The target is a GSKIP domain-containing protein from Marasmiaceae: MEGSTGSFYRDELRKALSEQRSAIEVYSVLRYTSLDAHASVTLLEGKVIYVILTERGFAIVQGSDWDRTHVFESLEGLLQSASSLYAMEKQRQLFEALERLSNSH

The starting binder is a nanobody, numbered sequentially along its chain: EVQLQESGGGLVQAGGSLRLSCAASGRTSSIVLMGWFRQAPGKEREFVAEIYLDLGITYYADSVKGRFTISRDNAKNTVYLQMNSLKPEDTAVYYCAADDVYLGEGKYWGQGTQVTVSS

Predicted starting complex, target first:
Amino acid sequence: MEGSTGSFYRDELRKALSEQRSAIEVYSVLRYTSLDAHASVTLLEGKVIYVILTERGFAIVQGSDWDRTHVFESLEGLLQSASSLYAMEKQRQLFEALERLSNSH
Amino acid sequence: EVQLQESGGGLVQAGGSLRLSCAASGRTSSIVLMGWFRQAPGKEREFVAEIYLDLGITYYADSVKGRFTISRDNAKNTVYLQMNSLKPEDTAVYYCAADDVYLGEGKYWGQGTQVTVSS
């Protein structure tokens, strides 16, 4: 839907999630407005969380108190707080990248 | 695959009420969000209401807030839209929609149910 007003947060959330695709199981972009975007994220642990992006940053939707939860400046920080397997996978990827670098001379 | 079946539409006088139902069947275990959209003649489909199935959290379009209530019966895989204080402007085809963790972007849609509010 080209030219749809209010897709900025949807587009930013999709971009952020796609960059983390290797360290989560799957995501789906849900409803958005001109002020926010929502997504479901299935963590490597198998648990589903719901992420909202607003002008304040990223937050995890938790019950009726979602707007009182911590706001993260980055999706990476949010995922690291919610998923120990995310943190482990990012560490594994870093190790592989460093090994590739050391093997290239 | 998920099938969505709406029911409960009809003709009602302004100020009246209707209750819509949407039953989900098939591979429903991965559905995380269900809701309602509507499309009036000559207009684009617009959001009405939604509910996060595990959390029970709801959201409404401004045009229906205070008049419509969405709810869910988890045992029946069914969501309901209670529509009170109906206005002629609410006349539309109402579509049930469901979001699945695996779709990426996009929704399952029902066939729609007509709601007509006469003055």
């Amino acid at each position: 839907m080209e030219g749809s007003t209010g897709s900025f947060y949807r587009d930013e959330l999709r971009k952020a999630l796609s960059e983390q695709r290797s360290a989560i199981e799957v995501y789906s972009v849900l409803r958005y407005t001109s002020l926010d975007a929502h997504a479901s994220v299935t963590l490597l642990e198998g648990k589903v969380i719901y992420v909202i992006l607003t002008e304040r940053g990223f937050a995890i939707v938790q019950g009726s108190d979602w707007d009182r939860t911590h706001v993260f400046e980055s999706l990476e920080g949010l995922l690291q707080s919610a998923s120990s397997l995310y943190a482990m996978e990012k560490q594994r990827q870093l190790f592989e990248a460093l090994e590739r670098l050391s093997n290239s001379h | 695959e998920v099938q969505l079946q709406e029911s409960g539409g009809g003709l009602v006088q302004a100020g009246g009420s209707l209750r819509l139902s949407c039953a989900a069947s098939g591979r429903t275990s991965s559905i995380v969000l269900m809701g309602w959209f509507r499309q009036a003649p000559g207009k684009e489909r617009e959001f009405v209401a939604e509910i996060y199935l595990d959390l029970g959290i709801t959201y409404y379009a401004d045009s229906v807030k205070g008049r419509f209530t969405i709810s869910r019966d988890n045992a029946k895989n069914t969501v309901y839209l209670q529509m009170n204080s109906l206005k002629p402007e609410d006349t539309a085809v109402y579509y049930c929609a469901a979001d699945d963790v695996y779709l990426g972007e996009g929704k399952y849609w029902g066939q729609g149910t007509q709601v007509t509010v006469s003055s």

All structures and outcomes here come from a computational model, so they are plausible predictions that no measurement has verified.

In the starting binder, CDR2 residue L55 rests on target Y50, CDR3 residue V101 meets target V48, and K107, also in CDR3, has no steady partner. What do you predict L55E+V101I+K107R does to target engagement? Probably much weaker engagement, so the starting design remains the running best. The model cannot place this variant reliably. Putting a charge against the Y50 ring may be costly, though no mutation is tested alone.

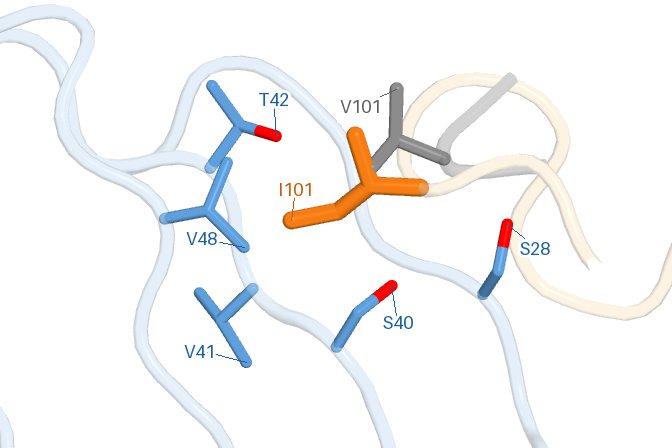
V101I is overlaid on the starting pose near target S28, T42 and V48, with the old side chain gray, the new one orange and target residues blue. In every panel, a dashed line is a polar contact in that particular model; the discussion ignores those that don't recur across predictions.

The binder's L33, in CDR1, lies against target L30. In CDR2, Y52 hydrogen-bonds to target H38 and joins L55 on target Y50. What is L33I+Y52R+L55N likely to do to binding? Likely diminish it greatly, and the variant is dropped. No dependable pose emerges. Replacing an aromatic ring and a leucine with charged and polar groups may strip away the hydrophobic cover of Y50.

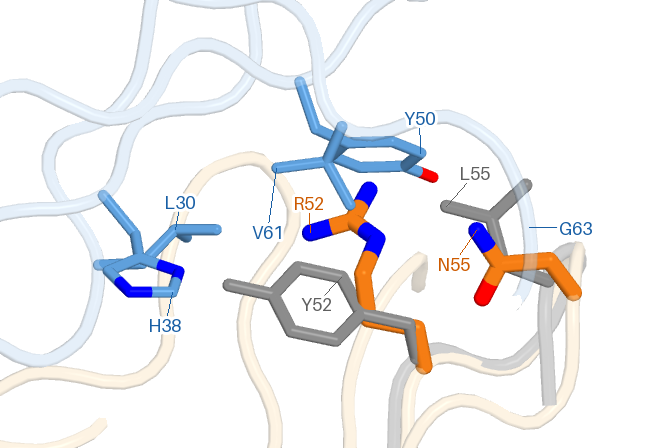
Y52R and L55N are overlaid on the starting pose near target H38, Y50 and V61.

With binder L33 on target L30, binder V101 on target V48 and binder K107 free, would L33M+V101I+K107R bind more tightly or more loosely than the running best? Neither; it is predicted to bind about as well and is not kept. M33 reaches target R31 as well as L30, while I101 and R107 only graze the target. Binder Y52 gains target V61, but binder E105 loses its salt bridge to target R10, so gains and losses may cancel.

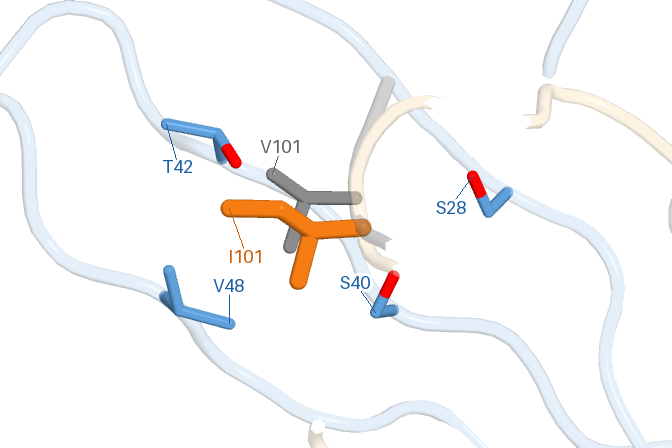
V101I is shown with target S28, S40, T42 and V48.

In CDR3, V101 touches target V48, Y102 touches target V26, and G104 hydrogen-bonds through its backbone to target S28 and V29. How would you characterise the impact of V101W+Y102I+G104V on the bound state? It is predicted to be severely destabilised, and the variant is discarded. Its position on the target is uncertain. A bulky tryptophan or a branched residue replacing glycine could keep the loop from lying along the target strand.

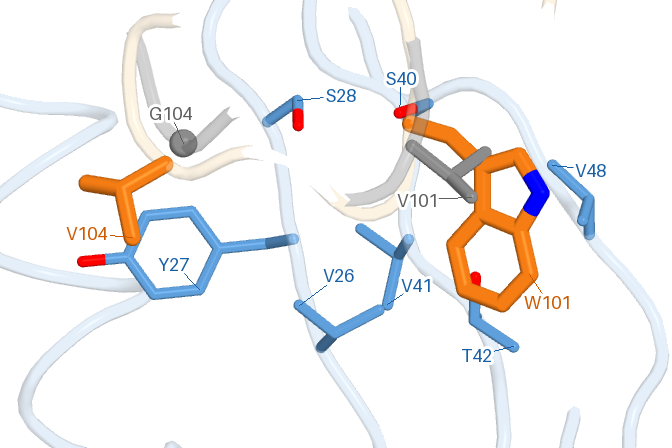
V101W and G104V are overlaid on the starting pose near target V26, S28 and V48.

The binder's D99, in CDR3, sits against target L30, while V101 meets target V48 and K107 lacks a steady contact. Gain, loss or no change from D99S+V101I+K107R? A large predicted gain, and all three mutations enter the running best. S99 stays on L30, I101 stays on V48, and R107 brushes target L30 and R31. Binder V32 now reaches L30 too. Removing a carboxylate from beside a hydrophobic leucine is a plausible cause, especially as the other two mutations brought no gain alongside L33M, but D99S is not isolated.

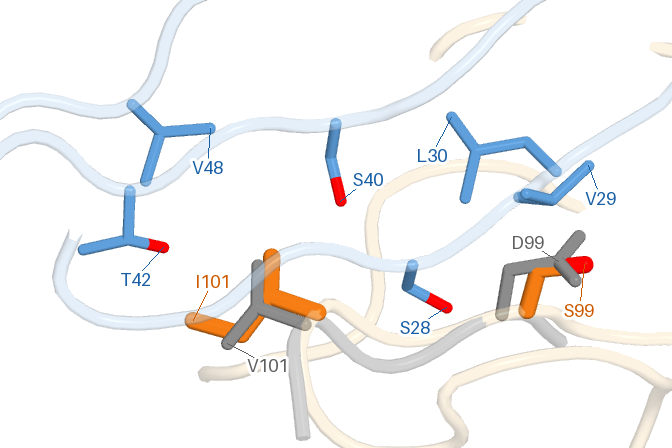
V101I and D99S are shown with target S28, L30 and V48.

Binder L55 now covers target Y50 and V61. In CDR3, L103 skims target S28, and G104 bonds to S28 and V29. What do you predict for engagement with L55F+L103V+G104A? Probably far weaker engagement, so the running best stands. F55 keeps the same partners and V103 gains a backbone hydrogen bond to S28, but A104 loses the glycine's bonds. Both substitutions at 104 appear in poor variants, suggesting that a side chain there disrupts the backbone pairing.

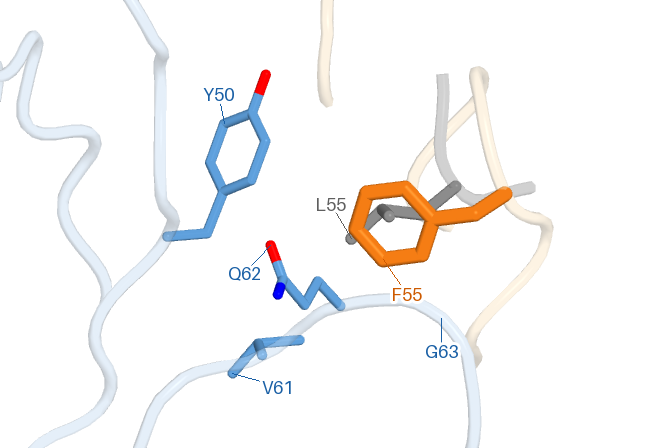
L55F is shown with target Y50, V61, Q62 and G63.

The binder's I101 leans on target V48. What is I101P likely to do to binding? Likely diminish it, and isoleucine stays. P101 makes a backbone hydrogen bond to target S28 and touches target L30, but leaves V48. Proline's ring restricts the backbone and has less reach, which may explain why the new contacts do not compensate.

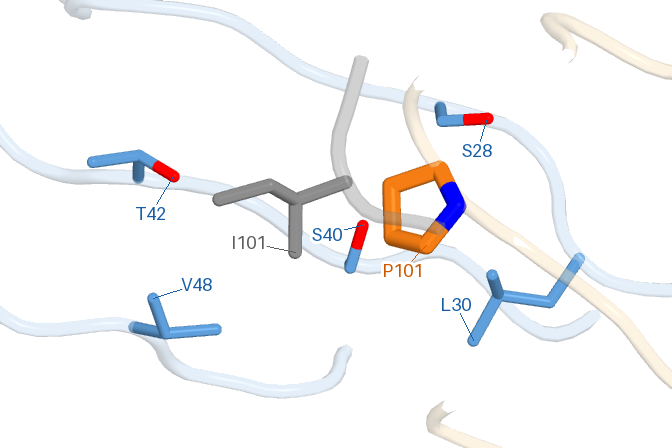
I101P is shown with target S28, L30 and V48.

At the base of CDR2, binder E50 forms a salt bridge with target R31. Would the E50D variant bind more tightly or more loosely than the running best? More tightly, the model predicts, and D50 is carried forward. The salt bridge survives, and the binder's framework residues F37 and F47 come into contact with R31, with F37 also meeting target E2. The shorter acid may hold the arginine where these rings can settle against it.

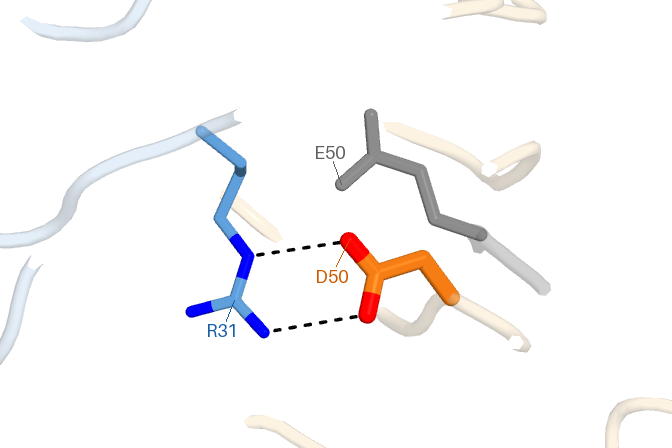
E50D is shown with target R31.

In CDR3, D100 and Y102 now lightly touch target S28, and D100 also brushes target L30. Binder R107 forms a salt bridge with target E2, hydrogen-bonds to the L30 backbone and rests on target R31. How would you characterise the impact of D100R+Y102R+R107Q on the bound state? It is predicted to be destabilised, so these mutations are left behind. The new arginines make only glancing contacts, and Q107 keeps only R31. Binder I101 also loses a backbone bond to S28. Losing the polar anchors of 107 may contribute, as may adding positive charge near an arginine-rich surface.

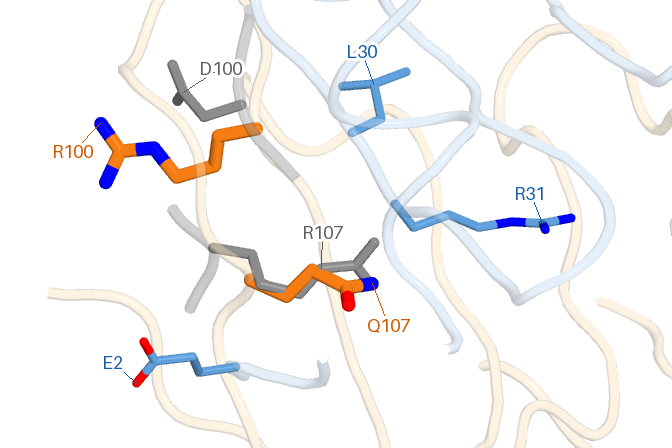
R107Q and D100R are shown with target E2, L30 and R31.

Binder S99 touches target L30 and hydrogen-bonds to its backbone. Gain, loss or no change from S99K? A large predicted loss, and serine is retained. K99 still touches L30, but its hydrogen bond moves to the backbone of target V29, and binder F37 and F47 both lose target R31. A long, positively charged side chain probably fits badly beside a leucine and an arginine.

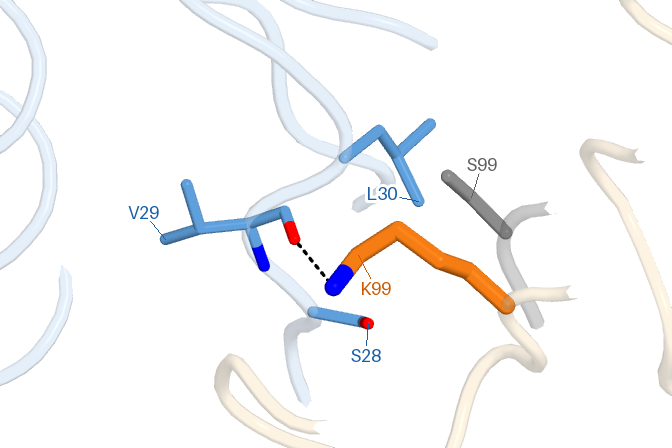
S99K is shown with target S28, V29 and L30.

In CDR1, binder V32 touches target L30 and Y50. Binder D50 pairs with target R31, and binder R107 engages target E2, L30 and R31. What do you predict V32T+D50Q+R107N does to engagement? Probably much weaker engagement, leaving the running best unchanged. The model finds no convincing placement. The variant removes the binder's charge from both the R31 and E2 salt bridges and makes a hydrophobic contact more polar, and any of these could matter.

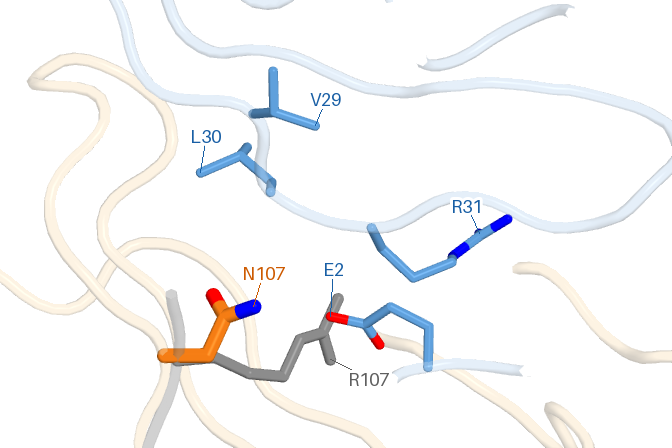
R107N is overlaid on the running best's pose near target E2, L30 and R31.

The binder's L33 sits on target L30. What is L33M alone likely to do to binding? Likely diminish it sharply, and it is not adopted. M33 still touches L30, but binder Y52 loses that residue, binder F37 loses target R31, and binder F47 loses target T33. These shifts do not clearly explain so large a drop. An earlier variant containing M33 held level, so its effect may depend on its neighbours.

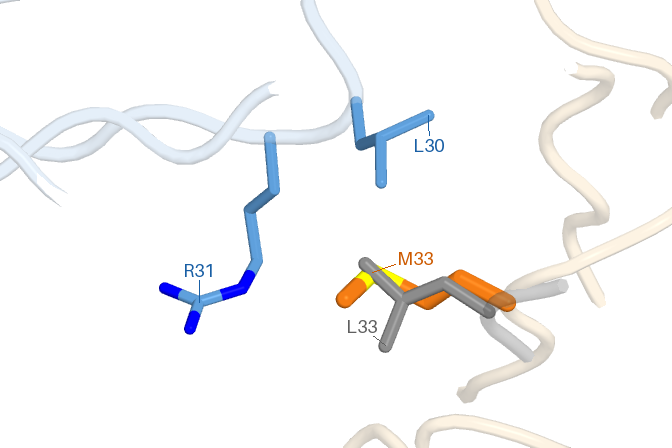
L33M is shown with target L30 and R31.

Binder D50 pairs with target R31, binder Y52 touches target L30, Y50 and V61 while hydrogen-bonding to H38, and binder S99 contacts target L30. Would D50E+Y52L+S99Q bind more tightly or more loosely than the running best? Far more loosely, by prediction, and it is set aside. E50 keeps the salt bridge and Q99 bonds to the backbone of target V29 and L30, but L52 retains only target Y50. Binder F37 and F47 lose R31. Undoing the favourable E50D and removing the tyrosine's broad contacts probably both contribute.

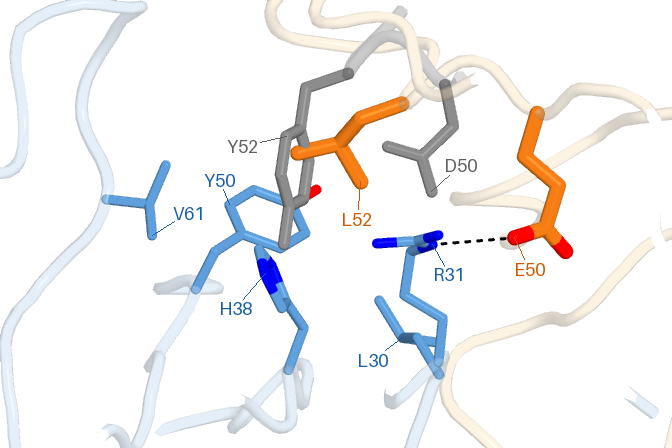
Y52L and D50E are shown with target L30, R31, H38, Y50 and V61.

Binder L55 rests on target Y50. How would you characterise the impact of L55I on the bound state? It is predicted to be essentially unaltered, and leucine remains. I55 touches the same ring, suggesting that either aliphatic shape can cover this spot.

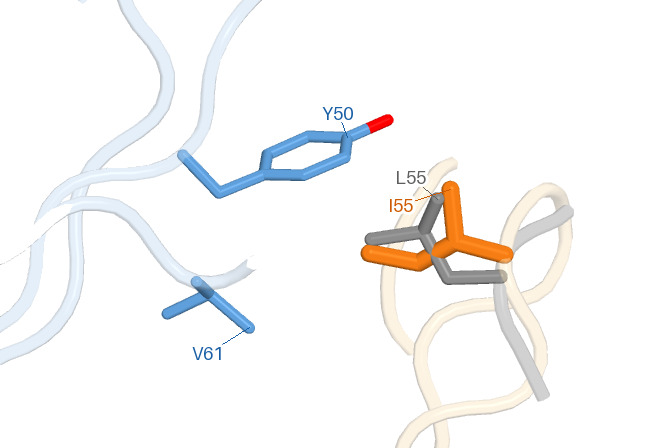
L55I is shown with target Y50 and V61.

Binder L33 meets target L30, binder L55 meets target Y50, and G106 in CDR3 grazes target V29. Gain, loss or no change from L33I+L55N+G106P? A large predicted loss, so none is kept. No trustworthy pose is found, as with the earlier variant containing L33I+L55N. That shared pair is suspect, although proline could also distort CDR3.

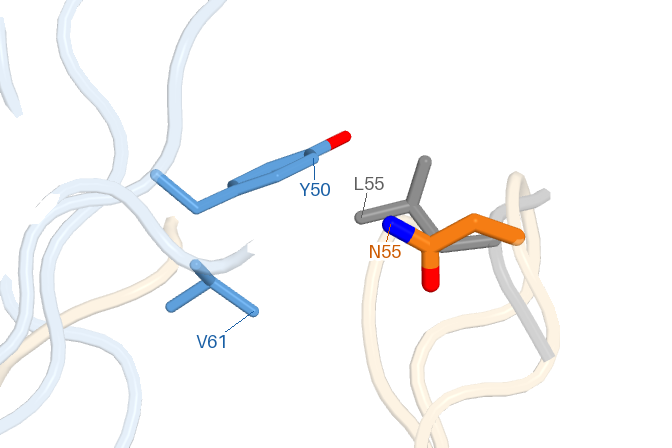
L55N is overlaid on the running best's pose near target Y50 and V61.

Binder R107 pairs with target E2, bonds to the backbone of target L30 and lies against target R31. What do you predict for engagement with R107K? Probably no real change, and arginine stays. K107 preserves all these interactions, so either long, positive side chain seems to serve. This also suggests that K107R was not the main source of the earlier gain.

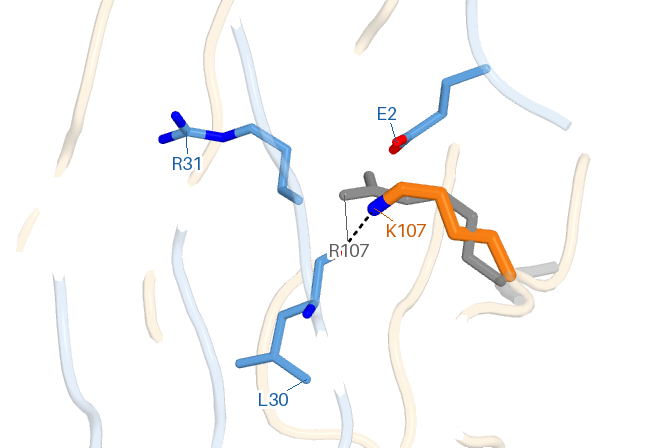
R107K is shown with target E2, L30 and R31.

Binder L33 and S99 both touch target L30, with S99 also bonding to its backbone. In CDR2, Y59 contacts target H38, I52 and V61. What is L33M+Y59F+S99F likely to do to binding? Likely enhance it, and all three mutations join the running best. M33 spans target L30 and H38, F59 meets H38 and target W66, and F99 gives up the hydrogen bond but lies against L30 and R31. A more continuous hydrophobic surface may explain the gain. Since L33M alone fared badly, its new neighbours appear to accommodate or outweigh it, but their contributions cannot be separated.

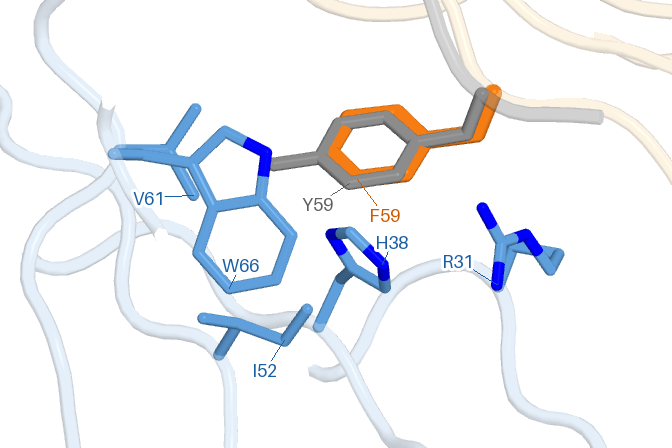
Y59F is shown with target H38, I52, V61 and W66.

This variant is the overall best. It differs from the start by L33M+E50D+Y59F+D99F+V101I+K107R and is predicted to bind far better, with a confidently modelled interface.

Its sequence is: EVQLQESGGGLVQAGGSLRLSCAASGRTSSIVMMGWFRQAPGKEREFVADIYLDLGITFYADSVKGRFTISRDNAKNTVYLQMNSLKPEDTAVYYCAAFDIYLGEGRYWGQGTQVTVSS

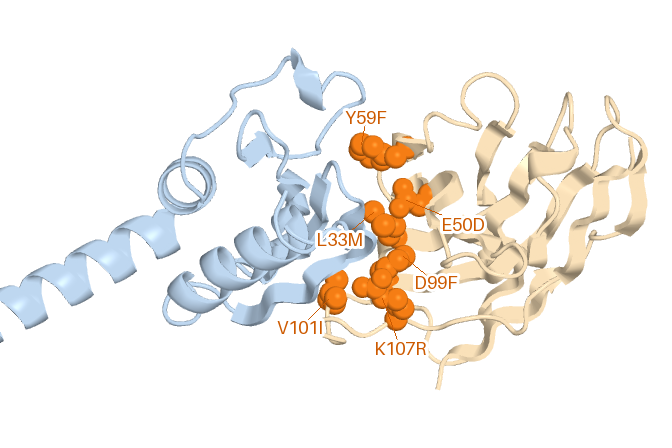
The final complex shows the target in pale blue, the binder in pale orange and the side chains that differ from the start as orange spheres.

The predictions favour a binder that surrounds target L30 and R31. L30 takes nonpolar side chains from binder positions 32, 33 and 99, while R31 suits a short acid at 50 with phenylalanines at 37 and 47. Position 99 appears in improved variants as serine or phenylalanine, whereas lysine and glutamine appear in poor ones. Methionine at 33 features in a gain only together with F59 and F99.

On the patch formed by target H38, Y50, V61 and W66, the model favours tyrosine at binder 52, leucine or isoleucine at 55, and an aromatic ring at 59. Along the target strand at S28 and V29, it favours CDR3 backbone hydrogen bonds with glycine at 104, and an aliphatic residue at 101 reaching target V48. Binder E105 pairs with the target's helical R10 and R14, and either arginine or lysine suits binder 107.

The predictions argue against proline at binder 101 and lysine at 99. Less certainly, because these changes came in groups, they also disfavour polar residues at 55, losing the tyrosine at 52, adding a side chain at 104, and removing the charges at 50 and 107.